# Mutating a helical minibinder against HypC

The starting design was an 80-residue helical minibinder aimed at HypC, a bacterial protein that helps hydrogenases mature.

Target sequence: MCLGVPGRIEEILNNSPLQRSARVSFGGIVREINLAYVPDAQTGDYVIVHVGVAISVVRENEAQKIFHELEQLVEPITSRGNAE

Starting binder: SPAFEEAVLEELKSLSPEKQREAFLQHMRVLPEKAESMDEKERETFKDHTRAYLRLAEEDPDLGLGITPEQRRAMEDFAQ

Here is the predicted structure of the unmutated complex.
Amino acid sequence: MCLGVPGRIEEILNNSPLQRSARVSFGGIVREINLAYVPDAQTGDYVIVHVGVAISVVRENEAQKIFHELEQLVEPITSRGNAE
Amino acid sequence: SPAFEEAVLEELKSLSPEKQREAFLQHMRVLPEKAESMDEKERETFKDHTRAYLRLAEEDPDLGLGITPEQRRAMEDFAQ
């Protein structure tokens, strides 16, 4: 579907079945993300986030690869379009 | 698992109606992607949540989750 955004789990806030949640870091910006759908995700893990919910767990190198790919889809177009 | 589904339903019932609606909307936004997930544990966990929402809506029709017929059909198809 749409590309997810990679982030790192910094702190589990709630471990209940419905409200499992965590603070997740996205390059310096931290947001509360629902982890109910990735039951095995733990602090230090990287997750792919879509619409405020973690949809999968990935390794750090995979997270960096995805982040790089996202930069290529946006930055080259934005730079060329903005004459930067 | 029926036990996990029940635990989710119990937790849903403990939330305010506003929080229940927020959780439902988020659940429905993710459903298409989870329907295609290859991780069996993620799929089964998501199915338990889906069944819990269906039961919540049936037990409290006045809750106002706003489940459309198409959303209900998608949820039922996925959970089966």

The binder's first helix lay along the target loop carrying Ser16, Pro17 and Leu18. Its second helix reached the target's Asn34, Tyr37, His50 and Val53, while its third touched Leu18, Tyr37 and Asp40. All structures and binding effects here were computed, and none was measured in an experiment.

A script chose the mutations, and each design was compared with its parent sequence, the best one up to that point.

## Tyr53→Asp

Tyr53→Asp greatly reduced predicted binding. The binder's Tyr53, in helix 3, had only grazed the target's Leu18, and the mutant could not be placed with confidence. So faint a contact hardly explains the loss, though swapping an aromatic ring for a charge may have disturbed the binder's own packing.

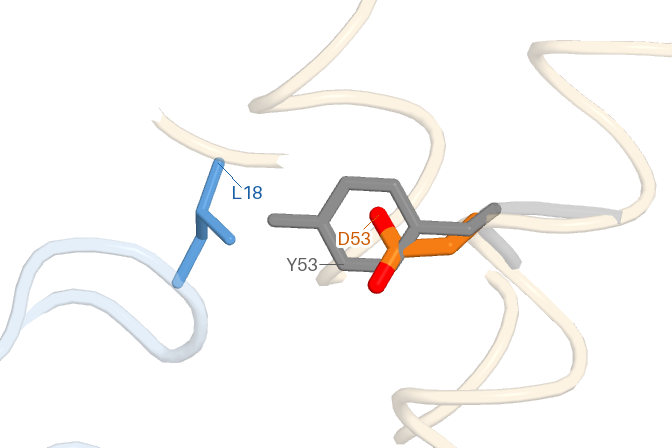
Tyr53→Asp overlaid on the parent's pose near target Leu18, with the old side chain in gray, the new one in orange and target residues in blue. Here and below, any dashes link polar atoms that lie close in one sampled model; the discussion ignores those that don't recur across predictions.

## Leu12→Thr

Leu12→Thr scored far below the parent sequence. From helix 1, leucine had rested against the target's Leu18, whereas the threonine design had no reliable pose. A shorter, more polar side chain probably covered that hydrophobic residue poorly.

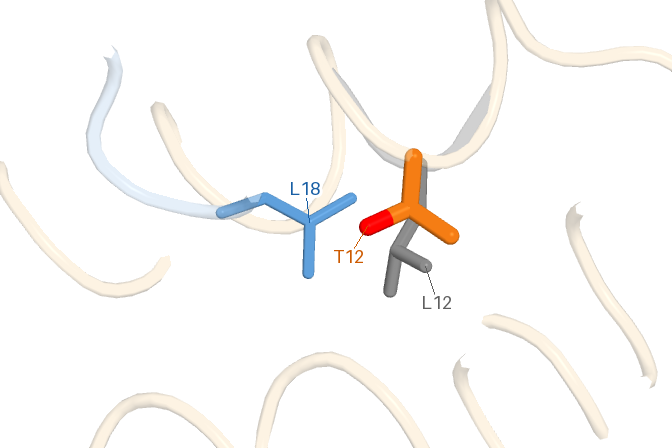
Leu12→Thr beside target Leu18, overlaid on the parent's pose.

## Lys41→Phe

Lys41→Phe was predicted to be strongly deleterious. The lysine, in helix 3, had formed a salt bridge with the target's Asp40, and the model found no convincing arrangement for the mutant. Phenylalanine cannot pair with a carboxylate, which may explain the loss.

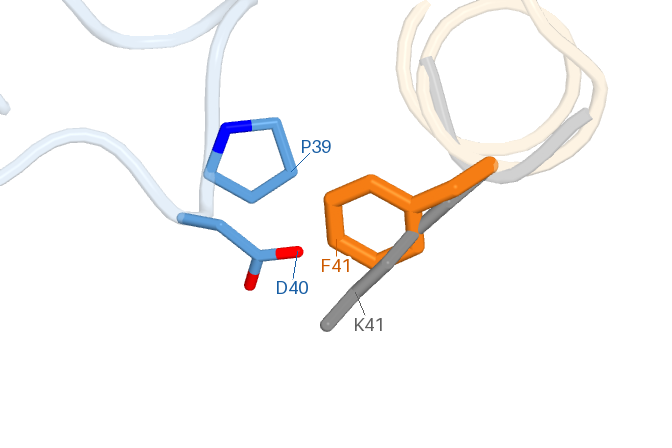
Lys41→Phe with target Pro39 and Asp40, overlaid on the parent's pose.

## Glu11→Val

With Glu11→Val, the binder was much less likely to bind, by the model. This helix 1 glutamate had hydrogen-bonded to the target's Ser16 and Leu18 backbone while packing against both residues. Valine's side chain offers no hydrogen bonds and little reach, a plausible reason why no dependable pose emerged.

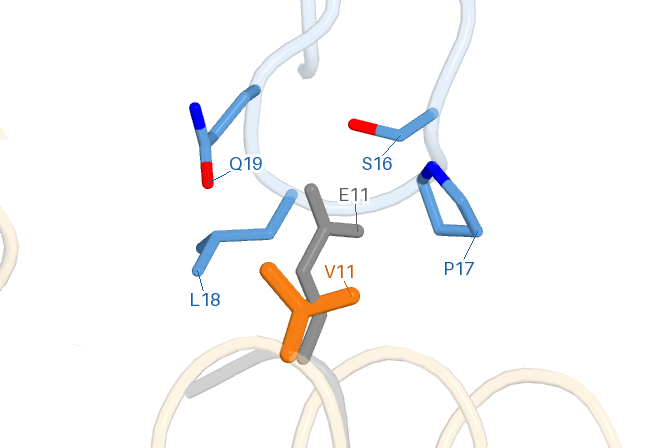
Glu11→Val against the target's Ser16–Gln19 loop, overlaid on the parent's pose.

## Gln26→Asn/His49→Ser

Gln26→Asn/His49→Ser was far inferior by the score. Gln26, in helix 2, had hydrogen-bonded to the target's Asn34 and Val51 backbone and leaned on Val53. His49, in helix 3, had touched the target's Leu18 and Tyr37. The mutant's placement was uncertain. Both replacements were shorter and may have fallen short of their partners, but their effects could not be separated.

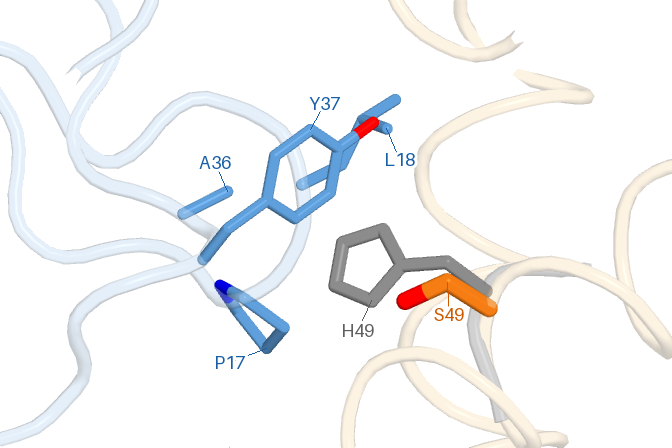
His49→Ser with target Pro17, Leu18, Ala36 and Tyr37, overlaid on the parent's pose.

## Pro32→Tyr

Pro32→Tyr left predicted binding essentially unchanged. Neither side chain at this helix 2 position engaged the target steadily. Elsewhere, the binder's Lys34 lost its hydrogen bond to the target's Ile55 backbone, and His49 lost touch with the target's Leu18, at no evident cost.

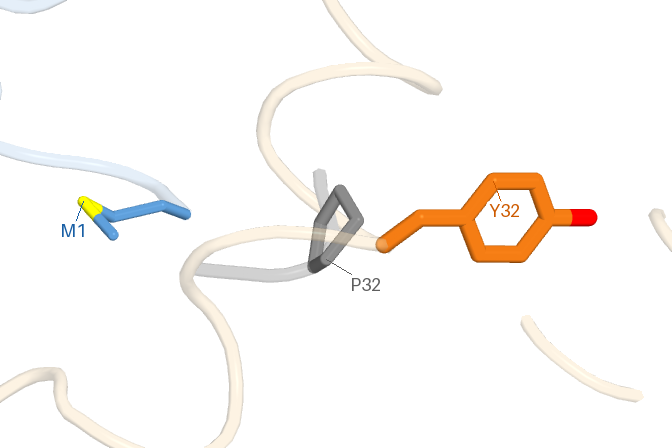
Pro32→Tyr shown with target Met1.

## Phe4→Asp/Arg29→Met

Phe4→Asp/Arg29→Met scored about level with the parent sequence. In helix 1, aspartate gave up phenylalanine's packing on the target's Pro17. In helix 2, methionine settled against the target's Val51, which arginine had only brushed. The changes may have offset each other, or both may have mattered little. The starting design remained the parent.

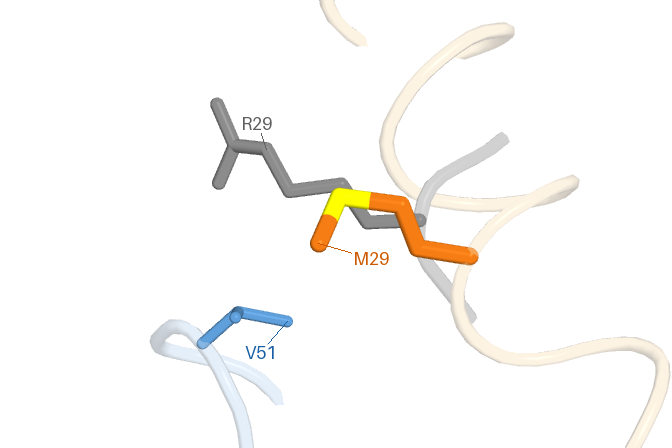
Arg29→Met beside target Val51.

## Glu11→Met/Phe46→His

Predicted binding fell sharply with Glu11→Met/Phe46→His, and no trustworthy pose was found. Methionine could not reproduce glutamate's hydrogen bonds to the target loop. In helix 3, histidine put a smaller, more polar ring where Phe46 had met the target's Tyr37. The earlier valine result suggested that losing Glu11 might suffice, leaving the effect of His46 unknown.

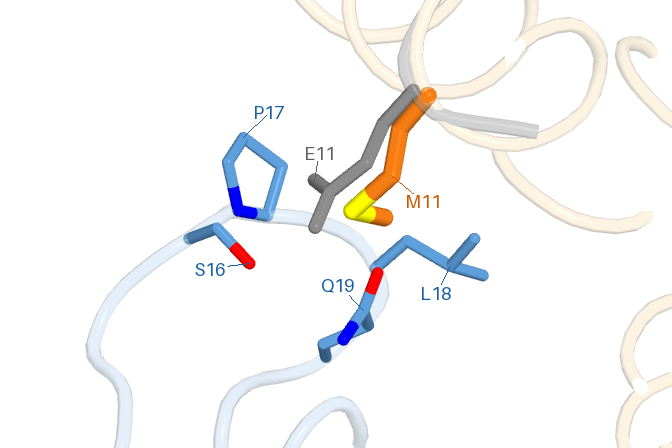
Glu11→Met against the target's Ser16–Gln19 loop, overlaid on the parent's pose.

## Asp39→Asn

Asp39→Asn improved predicted binding and became the new parent sequence. Neither residue, in the loop between helices 2 and 3, made steady target contact, but the binder's nearby Glu42 gained packing against the target's Val38. Removing a negative charge may have helped the loop settle near a surface carrying the target's Asp40, although the contacts did not establish this.

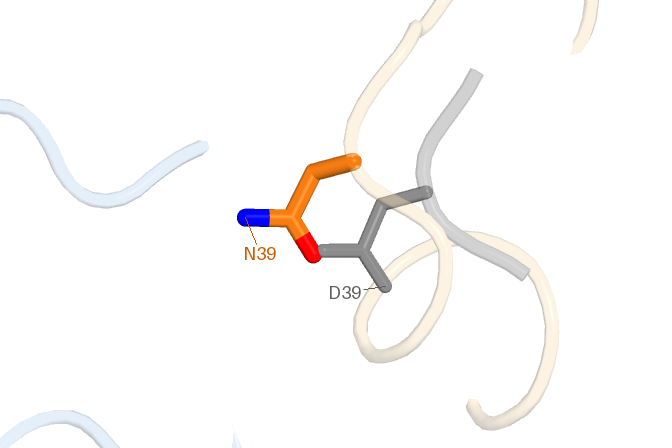
Asp39→Asn, with no target residue near enough to draw.

## Leu15→Val

Leu15→Val was predicted to be neutral and was not kept. Just past helix 1, leucine had packed on the target's Leu18, while the smaller valine merely skimmed Leu18 and Gln19. The binder's Glu11 gained a hydrogen bond to that Gln19, and His49 lost its contact with Leu18. Close packing from position 15 seemed dispensable.

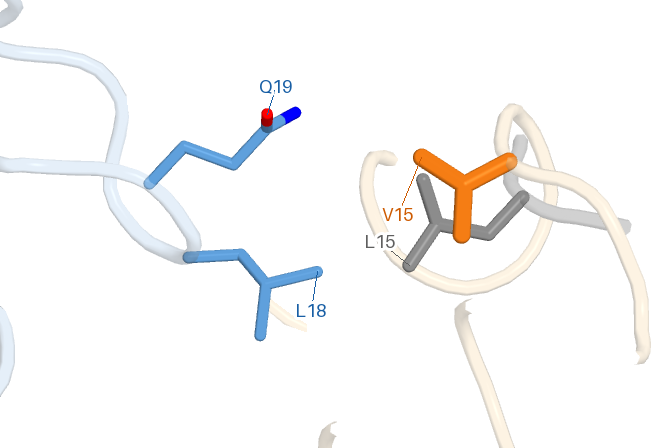
Leu15→Val with target Leu18 and Gln19.

## Glu11→Pro/Leu12→Asp

Glu11→Pro/Leu12→Asp scored far below its parent, and the model could not settle on a pose. Both original residues had held the target's Leu18, with Glu11 also bonding to Ser16. Proline would remove the side-chain hydrogen bonds and could kink helix 1, while aspartate would put a charge against a hydrophobic surface. Either might have been enough.

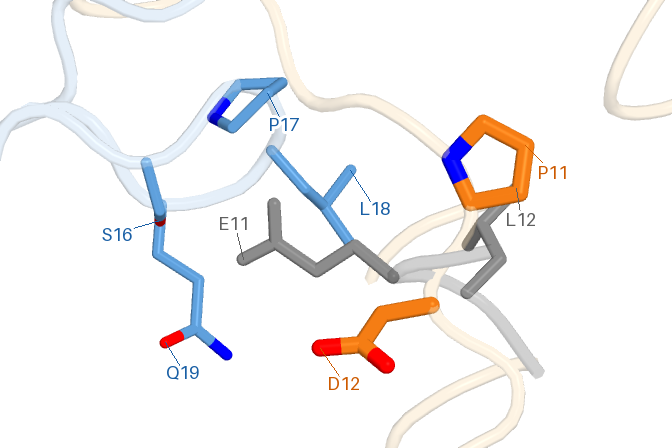
Glu11→Pro/Leu12→Asp against the target's Ser16–Gln19 loop, overlaid on the parent's pose.

## Glu42→Pro

Glu42→Pro was predicted to be beneficial and joined Asn39 in the parent sequence. Glutamate had touched the target's Val38 and hydrogen-bonded to its Val57 backbone. Proline gave up that bond but packed on both Val38 and Ile55. Its nonpolar ring probably suited this patch, and proline is often comfortable early in a helix, as here in helix 3.

Other contacts shifted too. The binder's Phe4, Lys34 and Met38 gained packing on the target's Pro39, His50 and Tyr37, respectively. Meanwhile Gln26 slipped off the target's Val53, and Val30 and Lys34 lost their contacts with its Ile55.

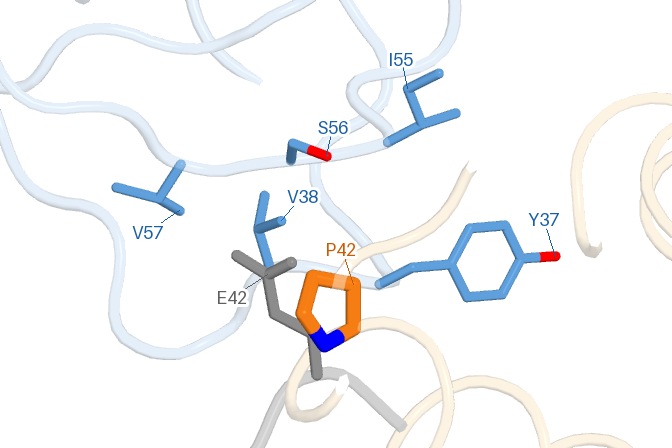
Glu42→Pro among target Tyr37, Val38, Ile55, Ser56 and Val57.

## Val8→Leu/Glu11→Tyr

Val8→Leu/Glu11→Tyr was far inferior by the score. Leucine, like valine, only grazed the target's Pro17 and Leu18 from helix 1. Tyrosine kept the hydrogen bond to the target's Ser16 and lay along the loop, but lost the bond to the Leu18 backbone. The binder's Phe4 also came away from Pro17. Extra bulk apparently could not replace glutamate's bonding, though Leu8 may have shared the blame.

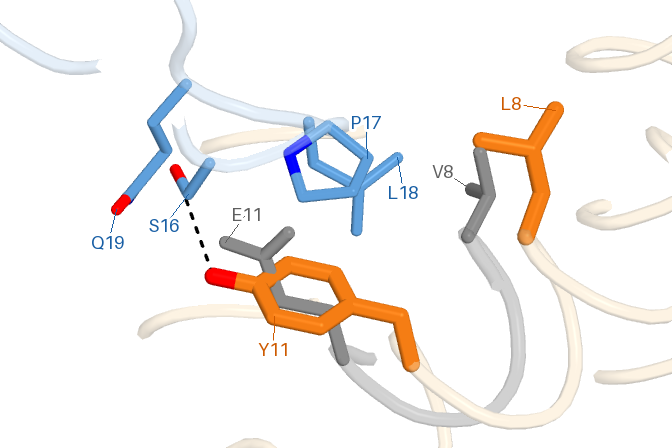
Val8→Leu/Glu11→Tyr against the target's Ser16–Gln19 loop.

## Ala23→His/Lys34→Met

Ala23→His/Lys34→Met made binding more likely, by the model, and both helix 2 mutations were carried forward. Histidine reached the target's Leu18 and Gln19, where alanine had made no steady contact. Methionine exchanged lysine's packing on the target's His50 and Val51 for Tyr37 and Ile55, a sensible setting for a flexible, nonpolar chain.

The binder's Glu11 also gained a hydrogen bond to the target's Gln19, and Gln26 and Glu33 picked up packing on its Val53 and His50. The binder's Met38 withdrew from Tyr37 and Ile55. Neither mutation was tested alone, so the credit belonged to the pair.

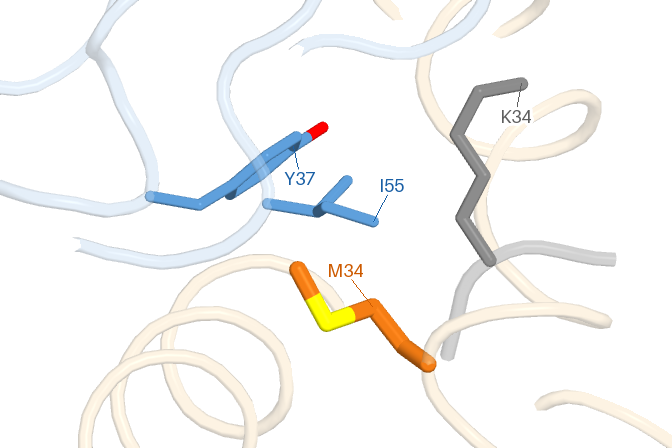
Lys34→Met with target Tyr37 and Ile55, the old binder overlaid on the new pose.

## Ser14→Thr

Ser14→Thr made no appreciable difference to predicted binding and was set aside. Neither residue at this helix 1 position held on to the target, so the added methyl group presumably had little to act on.

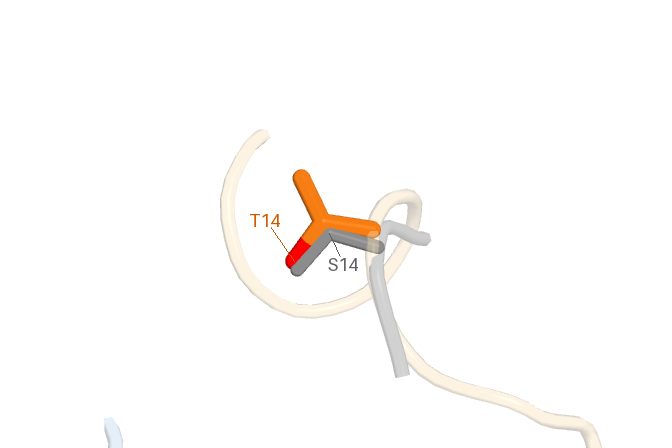
Ser14→Thr, with no target residue within drawing range.

## Met38→Gly

Met38→Gly scored on a par with the parent sequence, which stayed in place. This loop methionine no longer had a steady target contact, and glycine made none, which probably explains why the side chain was expendable.

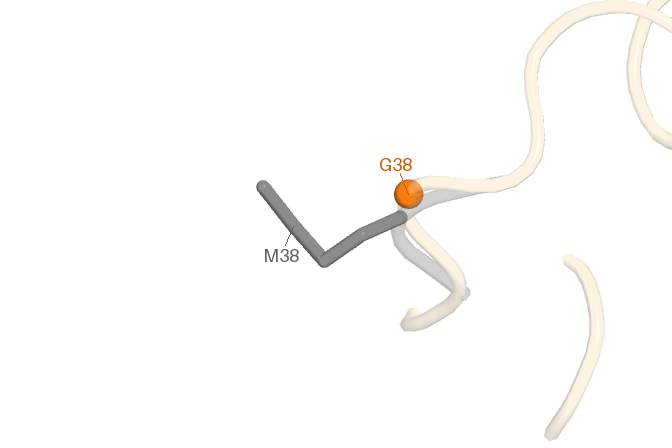
Met38→Gly, with no target residue close enough to show.

## The resulting binder

The best design combined Ala23→His/Lys34→Met/Asp39→Asn/Glu42→Pro. It scored far above the starting design, with a confidently predicted interface.

Final binder: SPAFEEAVLEELKSLSPEKQREHFLQHMRVLPEMAESMNEKPRETFKDHTRAYLRLAEEDPDLGLGITPEQRRAMEDFAQ

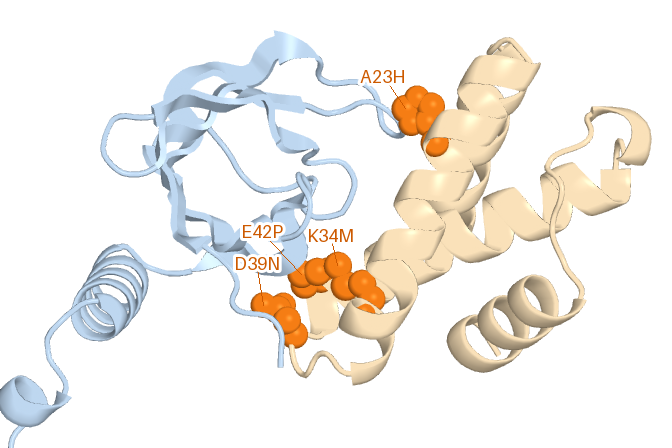
The final complex, with the target in pale blue, the binder in pale orange and mutated side chains as orange spheres.

## What the predictions favor for HypC

At the target's Ser16–Gln19 loop, the predictions favored hydrogen bonds from the binder's Glu11 alongside hydrophobic cover for Leu18 from Leu12. Every design that replaced either scored far lower. Across the target's Tyr37, Val38 and Ile55, they favored nonpolar side chains: Pro42, and Met34, which arrived together with His23 at the target loop. Neutral Asn39 was preferred to aspartate.

In the final model, the binder's Gln26, His27 and Glu33 hydrogen-bonded to the target's Asn34, Tyr37 and His50, respectively, while the rings of Phe46 and His49 flanked Tyr37. These positions were never tested singly, so keeping them is the cautious choice.

The predictions argue against polar residues at binder position 12, replacing Glu11, and shortening Gln26 and His49 together. They also disfavored Tyr53→Asp and Lys41→Phe, although neither original residue was among the final model's steady contacts. Binder positions 14, 15, 32 and 38 tolerated the substitutions tried.